Client: A phenylalanine on a loop marks one edge of the site on my target, an anti-anti-sigma factor from Actinoplanes, possibly just one domain of it.

The target: MTTLHVRGEVDLTNRDAFEAAIASRVDTGHDLAIDLSKLTFIDAGGLRALARAAARLEGQGRLLRLSGPSRHLRRLLVLVGLAHLMV

My starting nanobody: QVQLQESGGGLVQAGGSLRLSCAGSGRFSGIVAVAWFRQAPGKEREFVSSIIWSDGSTVYRDSVKGRFTIARDNAANAVYLQMNSLKPEDTAVYYCAAIDQRTLREYWGQGTQVTVSS

This is the structural model for those sequences.
């Protein structure tokens, strides 16, 4: 299990960097954990990046796990159908 | 404030189709996503499908992929769920829900019954 720690906000200004960080961990061949405990905001593009990463890993028989989301982020993940990724 | 109203439910034979509508009123500009959930008697409410409002990207639960299609109409503040190849296990009350990106306030409709007979 490799881990990516995310801090602050994910939005248009840093979405490419967020996607690149995910891609580099996907290339390791391990399951991926993303620590959301210091994430304060995520926009629609960031949510799409998480969903695409989950689908890619699942297609390879690997897991994406999301840890530590705030109460509000947790509800957002539930509403958009990513609840099964939370640990 | 956002208000949501589902419609289009009903009784249909297995293998049939229904199209659910979720009509929104109020200020939709802050809504990040709209989703369909369903709840069968005696079971927990479960996610069916969602659509990201700004770019139209979609998520589906595995058991409905290929059979259900979610779509939006931004001008009408509406979301639709086209349900094809219906099975008895799809029988449930279907709810639409929306969430505001900044306030994280959730808005839920009252639900529409879908009954699939064999």
């Amino acid at each position: 299990m490799t881990t990516l720690h995310v801090r602050g906000e994910v939005d248009l200004t840093n979405r490419d960097a967020f996607e690149a960080a995910i891609a580099s961990r996907v290339d390791t061949g391990h399951d991926l954990a993303i620590d959301l405990s210091k994430l304060t905001f995520i926009d629609a593009g960031g949510l799409r990046a998480l969903a695409r990463a989950a689908a890619r890993l699942e297609g390879q028989g690997r897991l994406l796990r999301l840890s530590g989301p705030s109460r509000h982020l947790r509800r957002l993940l539930v509403l958009v159908g990513l609840a099964h990724l939370m640990v | 404030q956002v208000q949501l109203q589902e419609s289009g439910g009903g009784l249909v034979q297995a293998g049939g189709s229904l199209r659910l509508s979720c009509a929104g009123s109020g200020r939709f500009s802050g809504i990040v996503a709209v989703a369909w959930f369903r709840q069968a008697p005696g079971k927990e409410r479960e996610f069916v499908s969602s659509i990201i409002w700004s770019d139209g990207s979609t998520v589906y639960r595995d058991s409905v992929k290929g059979r259900f299609t979610i779509a939006r109409d931004n001008a009408a503040n509406a979301v639709y769920l086209q349900m094809n190849s219906l099975k008895p296990e799809d029988t449930a009350v279907y709810y639409c829900a929306a969430i505001d990106q900044r306030t994280l306030r959730e808005y839920w409709g009252q639900g529409t019954q879908v009954t699939v007979s064999s």

Consultant: Every structure and binding change here is a computational prediction, not an observation. Numbering runs sequentially along each chain. That phenylalanine, F41, meets the binder's CDR3. The target's helical L76, V78, L79 and V80 offer a hydrophobic patch, while its R48 and R75 form salt bridges with binder D55 and E106.

Client: What does S50G do, in the binder's CDR2?

Consultant: It is predicted to destabilize the complex severely. Serine rests against target V80 and hydrogen-bonds to its backbone. Glycine has no hydroxyl to offer, which may be why no reliable pose emerges.

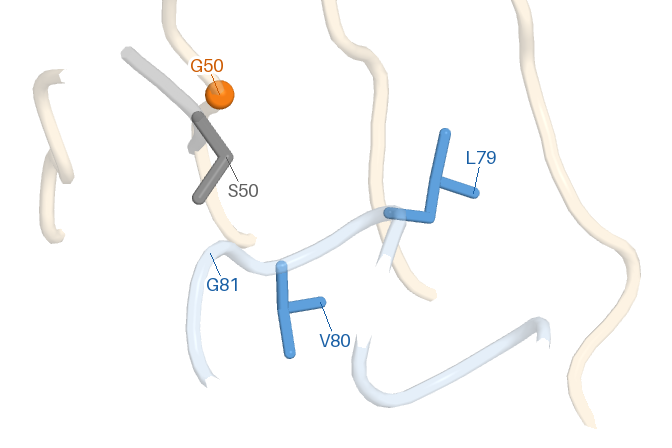
S50G beside target L79, V80 and G81, with the old side chain gray, the new orange and target residues blue. Dashes in these pictures mark polar contacts in a single prediction; the text counts only contacts that most of the models share.

Client: And Q101F, in CDR3?

Consultant: Predicted affinity falls sharply. Glutamine lies against target F41, and although an aromatic partner sounds attractive, the variant has no dependable placement. A rigid ring may fit this loop poorly.

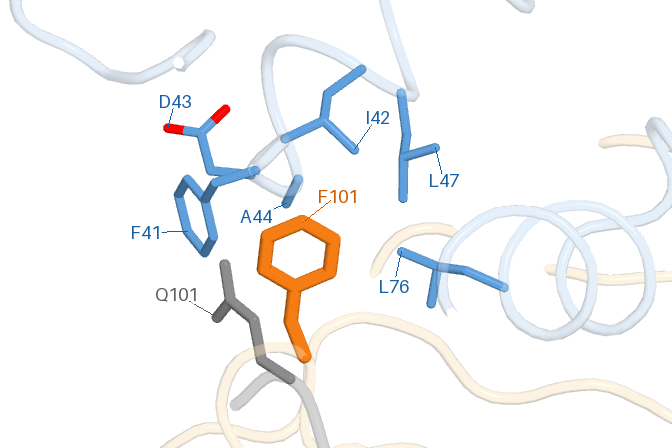
Q101F with target F41, D43 and A44.

Client: How about S57T, in CDR2?

Consultant: It comes out far ahead in the prediction and becomes the running best. Both residues touch target R48, but binder I52 now reaches target L47, and binder Q101 hydrogen-bonds to the backbone of target A44. Threonine's branching may steady CDR2.

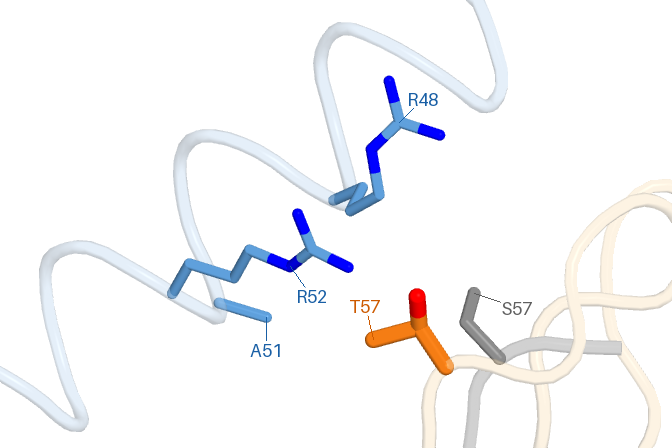
S57T near target R48, A51 and R52.

Client: Suppose we add V32T/A35T/S50G?

Consultant: That is predicted to be very damaging, and the pose becomes uncertain. In CDR1, V32 contacts target A44 and L47, while A35 grazes target L79. Hydroxyls may suit those nonpolar neighbours badly, but S50G could explain the loss alone.

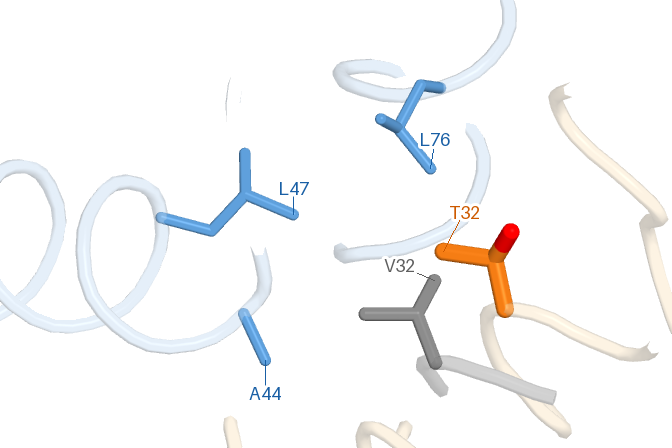
V32T with target A44, L47 and L76.

Client: What about T103D, in CDR3?

Consultant: Predicted affinity is lower. Neither residue holds a steady contact with the target. Binder I52 loses touch with target L47 and R48, though the contacts don't explain that distant effect.

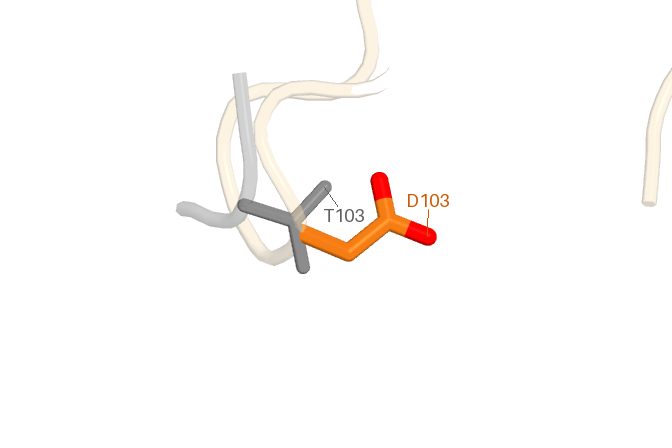
T103D, with no target residue close enough to show.

Client: And its neighbour, L104A?

Consultant: It is predicted to stabilize the complex and joins T57 in the running best. Leucine touches target H72 and L76; alanine keeps H72 and meets R75, adding a hydrogen bond through its own backbone. Binder Q101's backbone also bonds to H72, so a smaller side chain may let CDR3 settle closer.

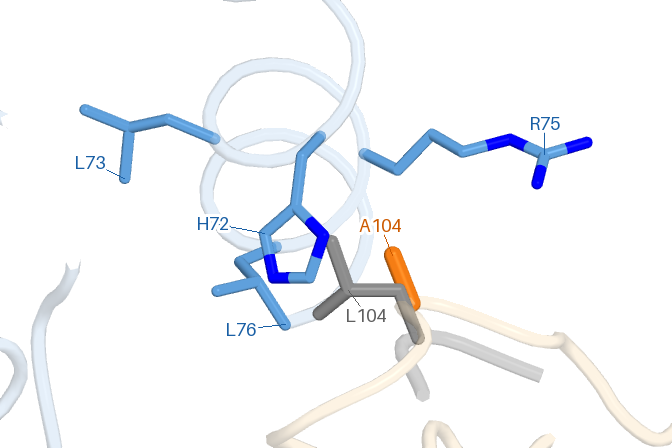
L104A among target H72, R75 and L76.

Client: How does A33V/D100E/T103D fare?

Consultant: Predicted affinity rises, and all three changes carry forward. In CDR1, valine sits against target L79 and V80, which alanine only brushes. CDR3 positions 100 and 103 stay marginal, and binder A104 loses target R75. Better hydrophobic filling is plausible, but no change is isolated, and T103D alone was unfavourable earlier.

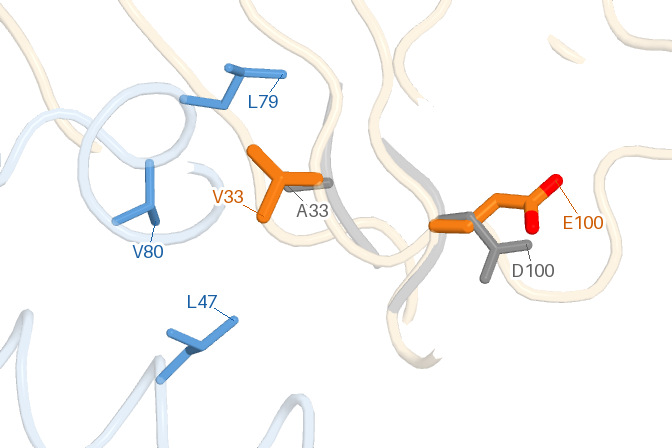
A33V and D100E, with target L47, L79 and V80.

Client: What happens with V33A/T57S/E100D?

Consultant: It finishes far behind in the prediction, without a trustworthy pose. These reversions trim the side chains facing target L79, V80 and R48, and shorten one that skims H72 and L76. That fits the earlier gains without apportioning blame.

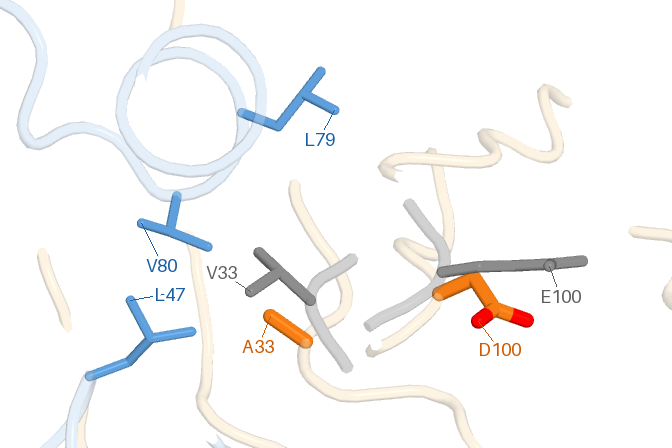
V33A and E100D, with target L47, L79 and V80.

Client: And S50T/D55E/A98R?

Consultant: Predicted affinity is much lower. Binder T50 hydrogen-bonds to the backbone of target L79 instead of V80. E55 keeps the salt bridge to target R48 and adds one to R15, while CDR3's R98 gives up alanine's faint contact with L79. Binder V32 loses target L47, and Q101 its bond to target A44. An extra salt bridge does not guarantee a better fit.

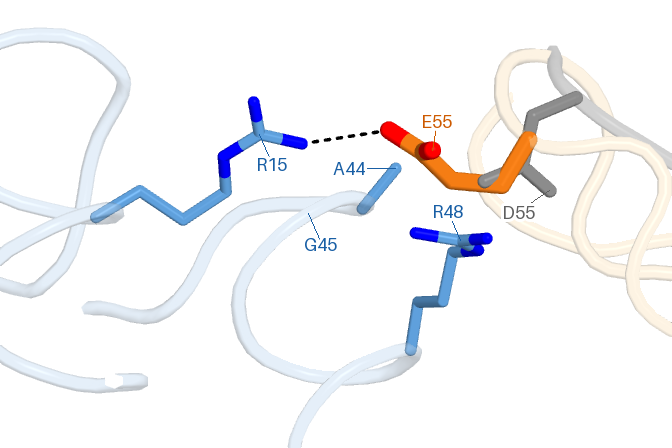
D55E with target R15, A44, G45 and R48.

Client: What does T57Y do?

Consultant: It is predicted to be tolerated, with no clear gain, so threonine stays. Tyrosine extends beyond target R48 to A51 and R52. There seems to be room here, but little reward for filling it.

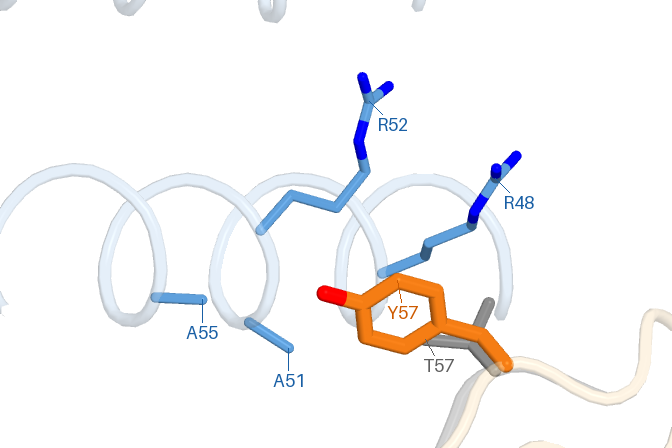
T57Y alongside target R48, A51 and R52.

Client: How about S50R/S54H/D103N?

Consultant: That is predicted to destabilize the complex greatly, leaving no credible pose. Binder S54, in CDR2, and D103 only skim target A44 and H72, respectively. Replacing the small serine against target V80 with a long, charged arginine is the likeliest cause, though it isn't isolated.

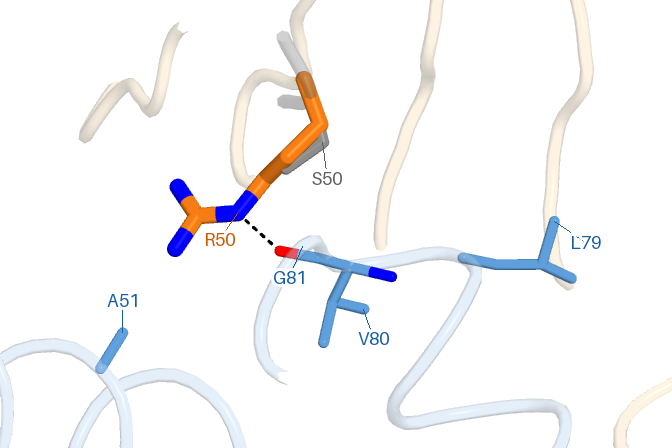
S50R facing target L79, V80 and G81.

Client: And Q101Y?

Consultant: Predicted affinity falls. Tyrosine keeps target F41 and the backbone-mediated bond to H72, but loses D43 and the hydrogen bond to A44's backbone. Together with Q101F, this suggests that glutamine's slender, polar side chain suits the loop better than a ring.

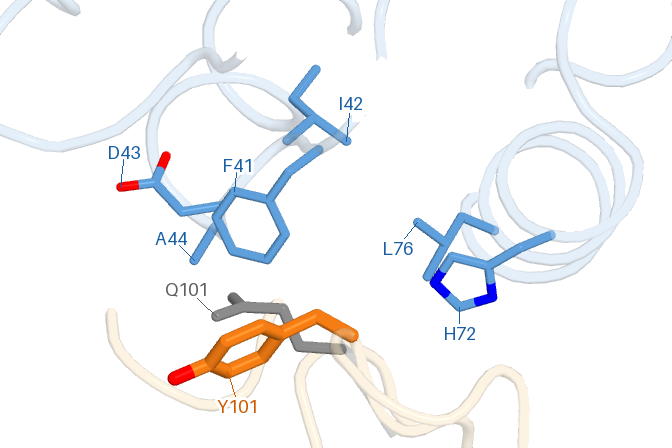
Q101Y near target F41, D43, A44 and H72.

Client: What of I52L/D103E/A104S?

Consultant: It comes out about level in the prediction and isn't kept. Leucine retains target A44 and R48 but loses L47 and V80. Binder S104 largely releases target H72, while the backbones of E100 and E103 bond to it. Gains and losses may cancel.

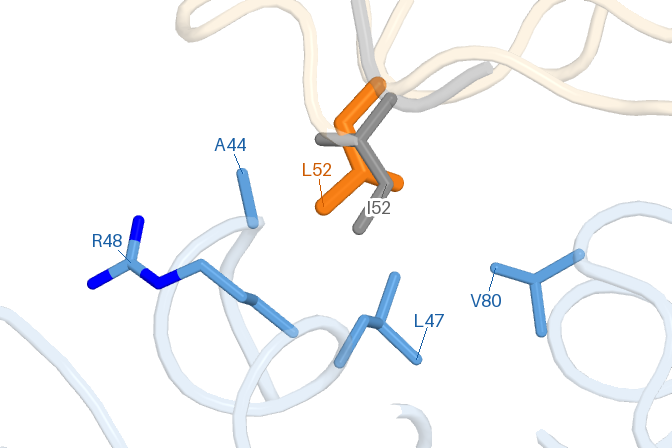
I52L with target A44, L47, R48 and V80.

Client: How does V33Q do?

Consultant: It is predicted to be highly damaging. Valine nestles against target L79 and V80, whereas glutamine gives no convincing pose. A longer, polar side chain probably suits that greasy surface poorly.

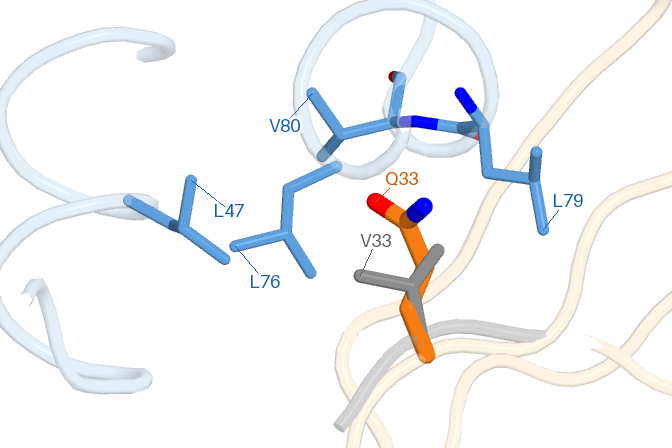
V33Q laid onto the earlier design's pose, with target L47, L76, L79 and V80.

Client: And A35W/I52L/D55F?

Consultant: Predicted affinity drops steeply, and the placement is unresolved. Tryptophan adds bulk where alanine grazes target L79, and phenylalanine cannot keep aspartate's salt bridge to target R48. Either could be responsible; I52L, already seen in a neutral variant, is less suspect.

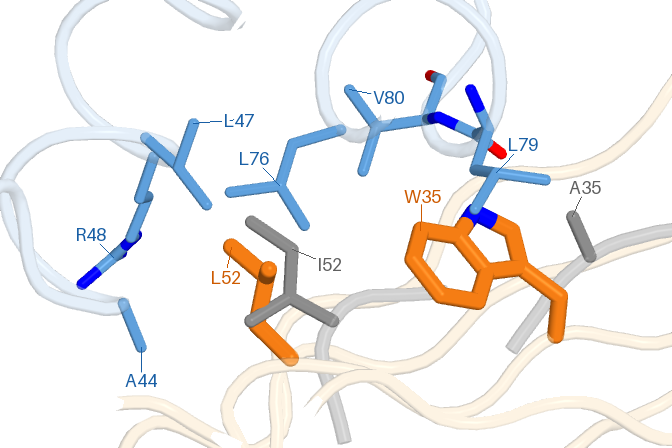
I52L and A35W, with target L47, R48, L79 and V80.

Client: What about D103A?

Consultant: Predicted affinity is essentially unchanged, so aspartate stays. It only brushes target H72, while in the variant the backbones of binder A103 and E100 bond to that histidine. The charge seems dispensable.

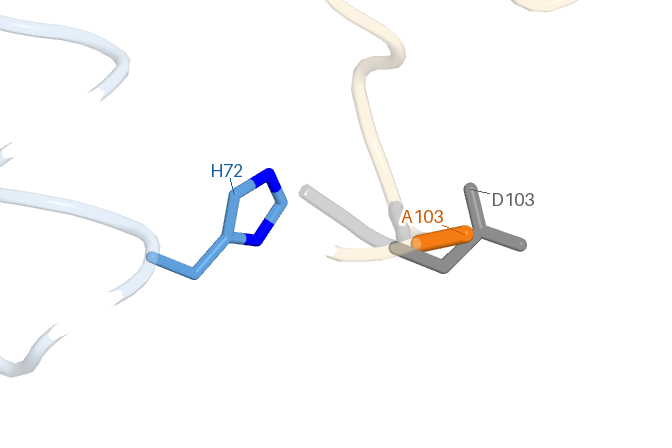
D103A next to target H72.

Client: And A35L?

Consultant: It comes out far behind in the prediction, with no reliable pose. Alanine's light contact with target L79 might suggest a gap, but every larger residue tried here appears in a strongly unfavourable variant. Space is probably tight.

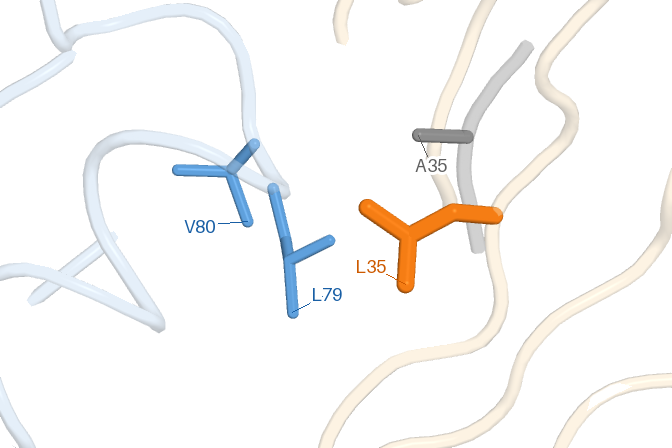
A35L beside target L79 and V80.

Client: Which design is best overall?

Consultant: The one carrying A33V/S57T/D100E/T103D/L104A, with a confidently modelled interface and predicted affinity far above the start.

Its sequence: QVQLQESGGGLVQAGGSLRLSCAGSGRFSGIVVVAWFRQAPGKEREFVSSIIWSDGTTVYRDSVKGRFTIARDNAANAVYLQMNSLKPEDTAVYYCAAIEQRDAREYWGQGTQVTVSS

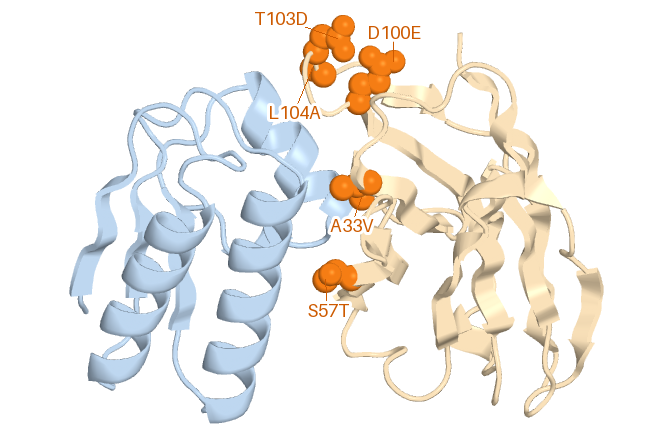
The final complex, target pale blue and binder pale orange, with side chains that differ from the start as orange spheres.

Client: So what does this target want from a binder?

Consultant: The predictions favor nonpolar cover for the target's L47, L76 and V78 to V80, supplied by binder V32, V33, F37, F47, I52 and I99. They favor serine at binder position 50, bonded to target V80's backbone, and glutamine at 101, beside target F41 and bonded to A44's backbone. Position 57 does better with threonine than serine and tolerates tyrosine; 104 prefers alanine to leucine near target H72. Binder D55 and E106 pair with target R48 and R75, although neither is tested alone, while 103 is fairly permissive in the final design. The predictions argue against bulk at 35, a long polar side chain at 33, rings at 101 and losing the serine at 50.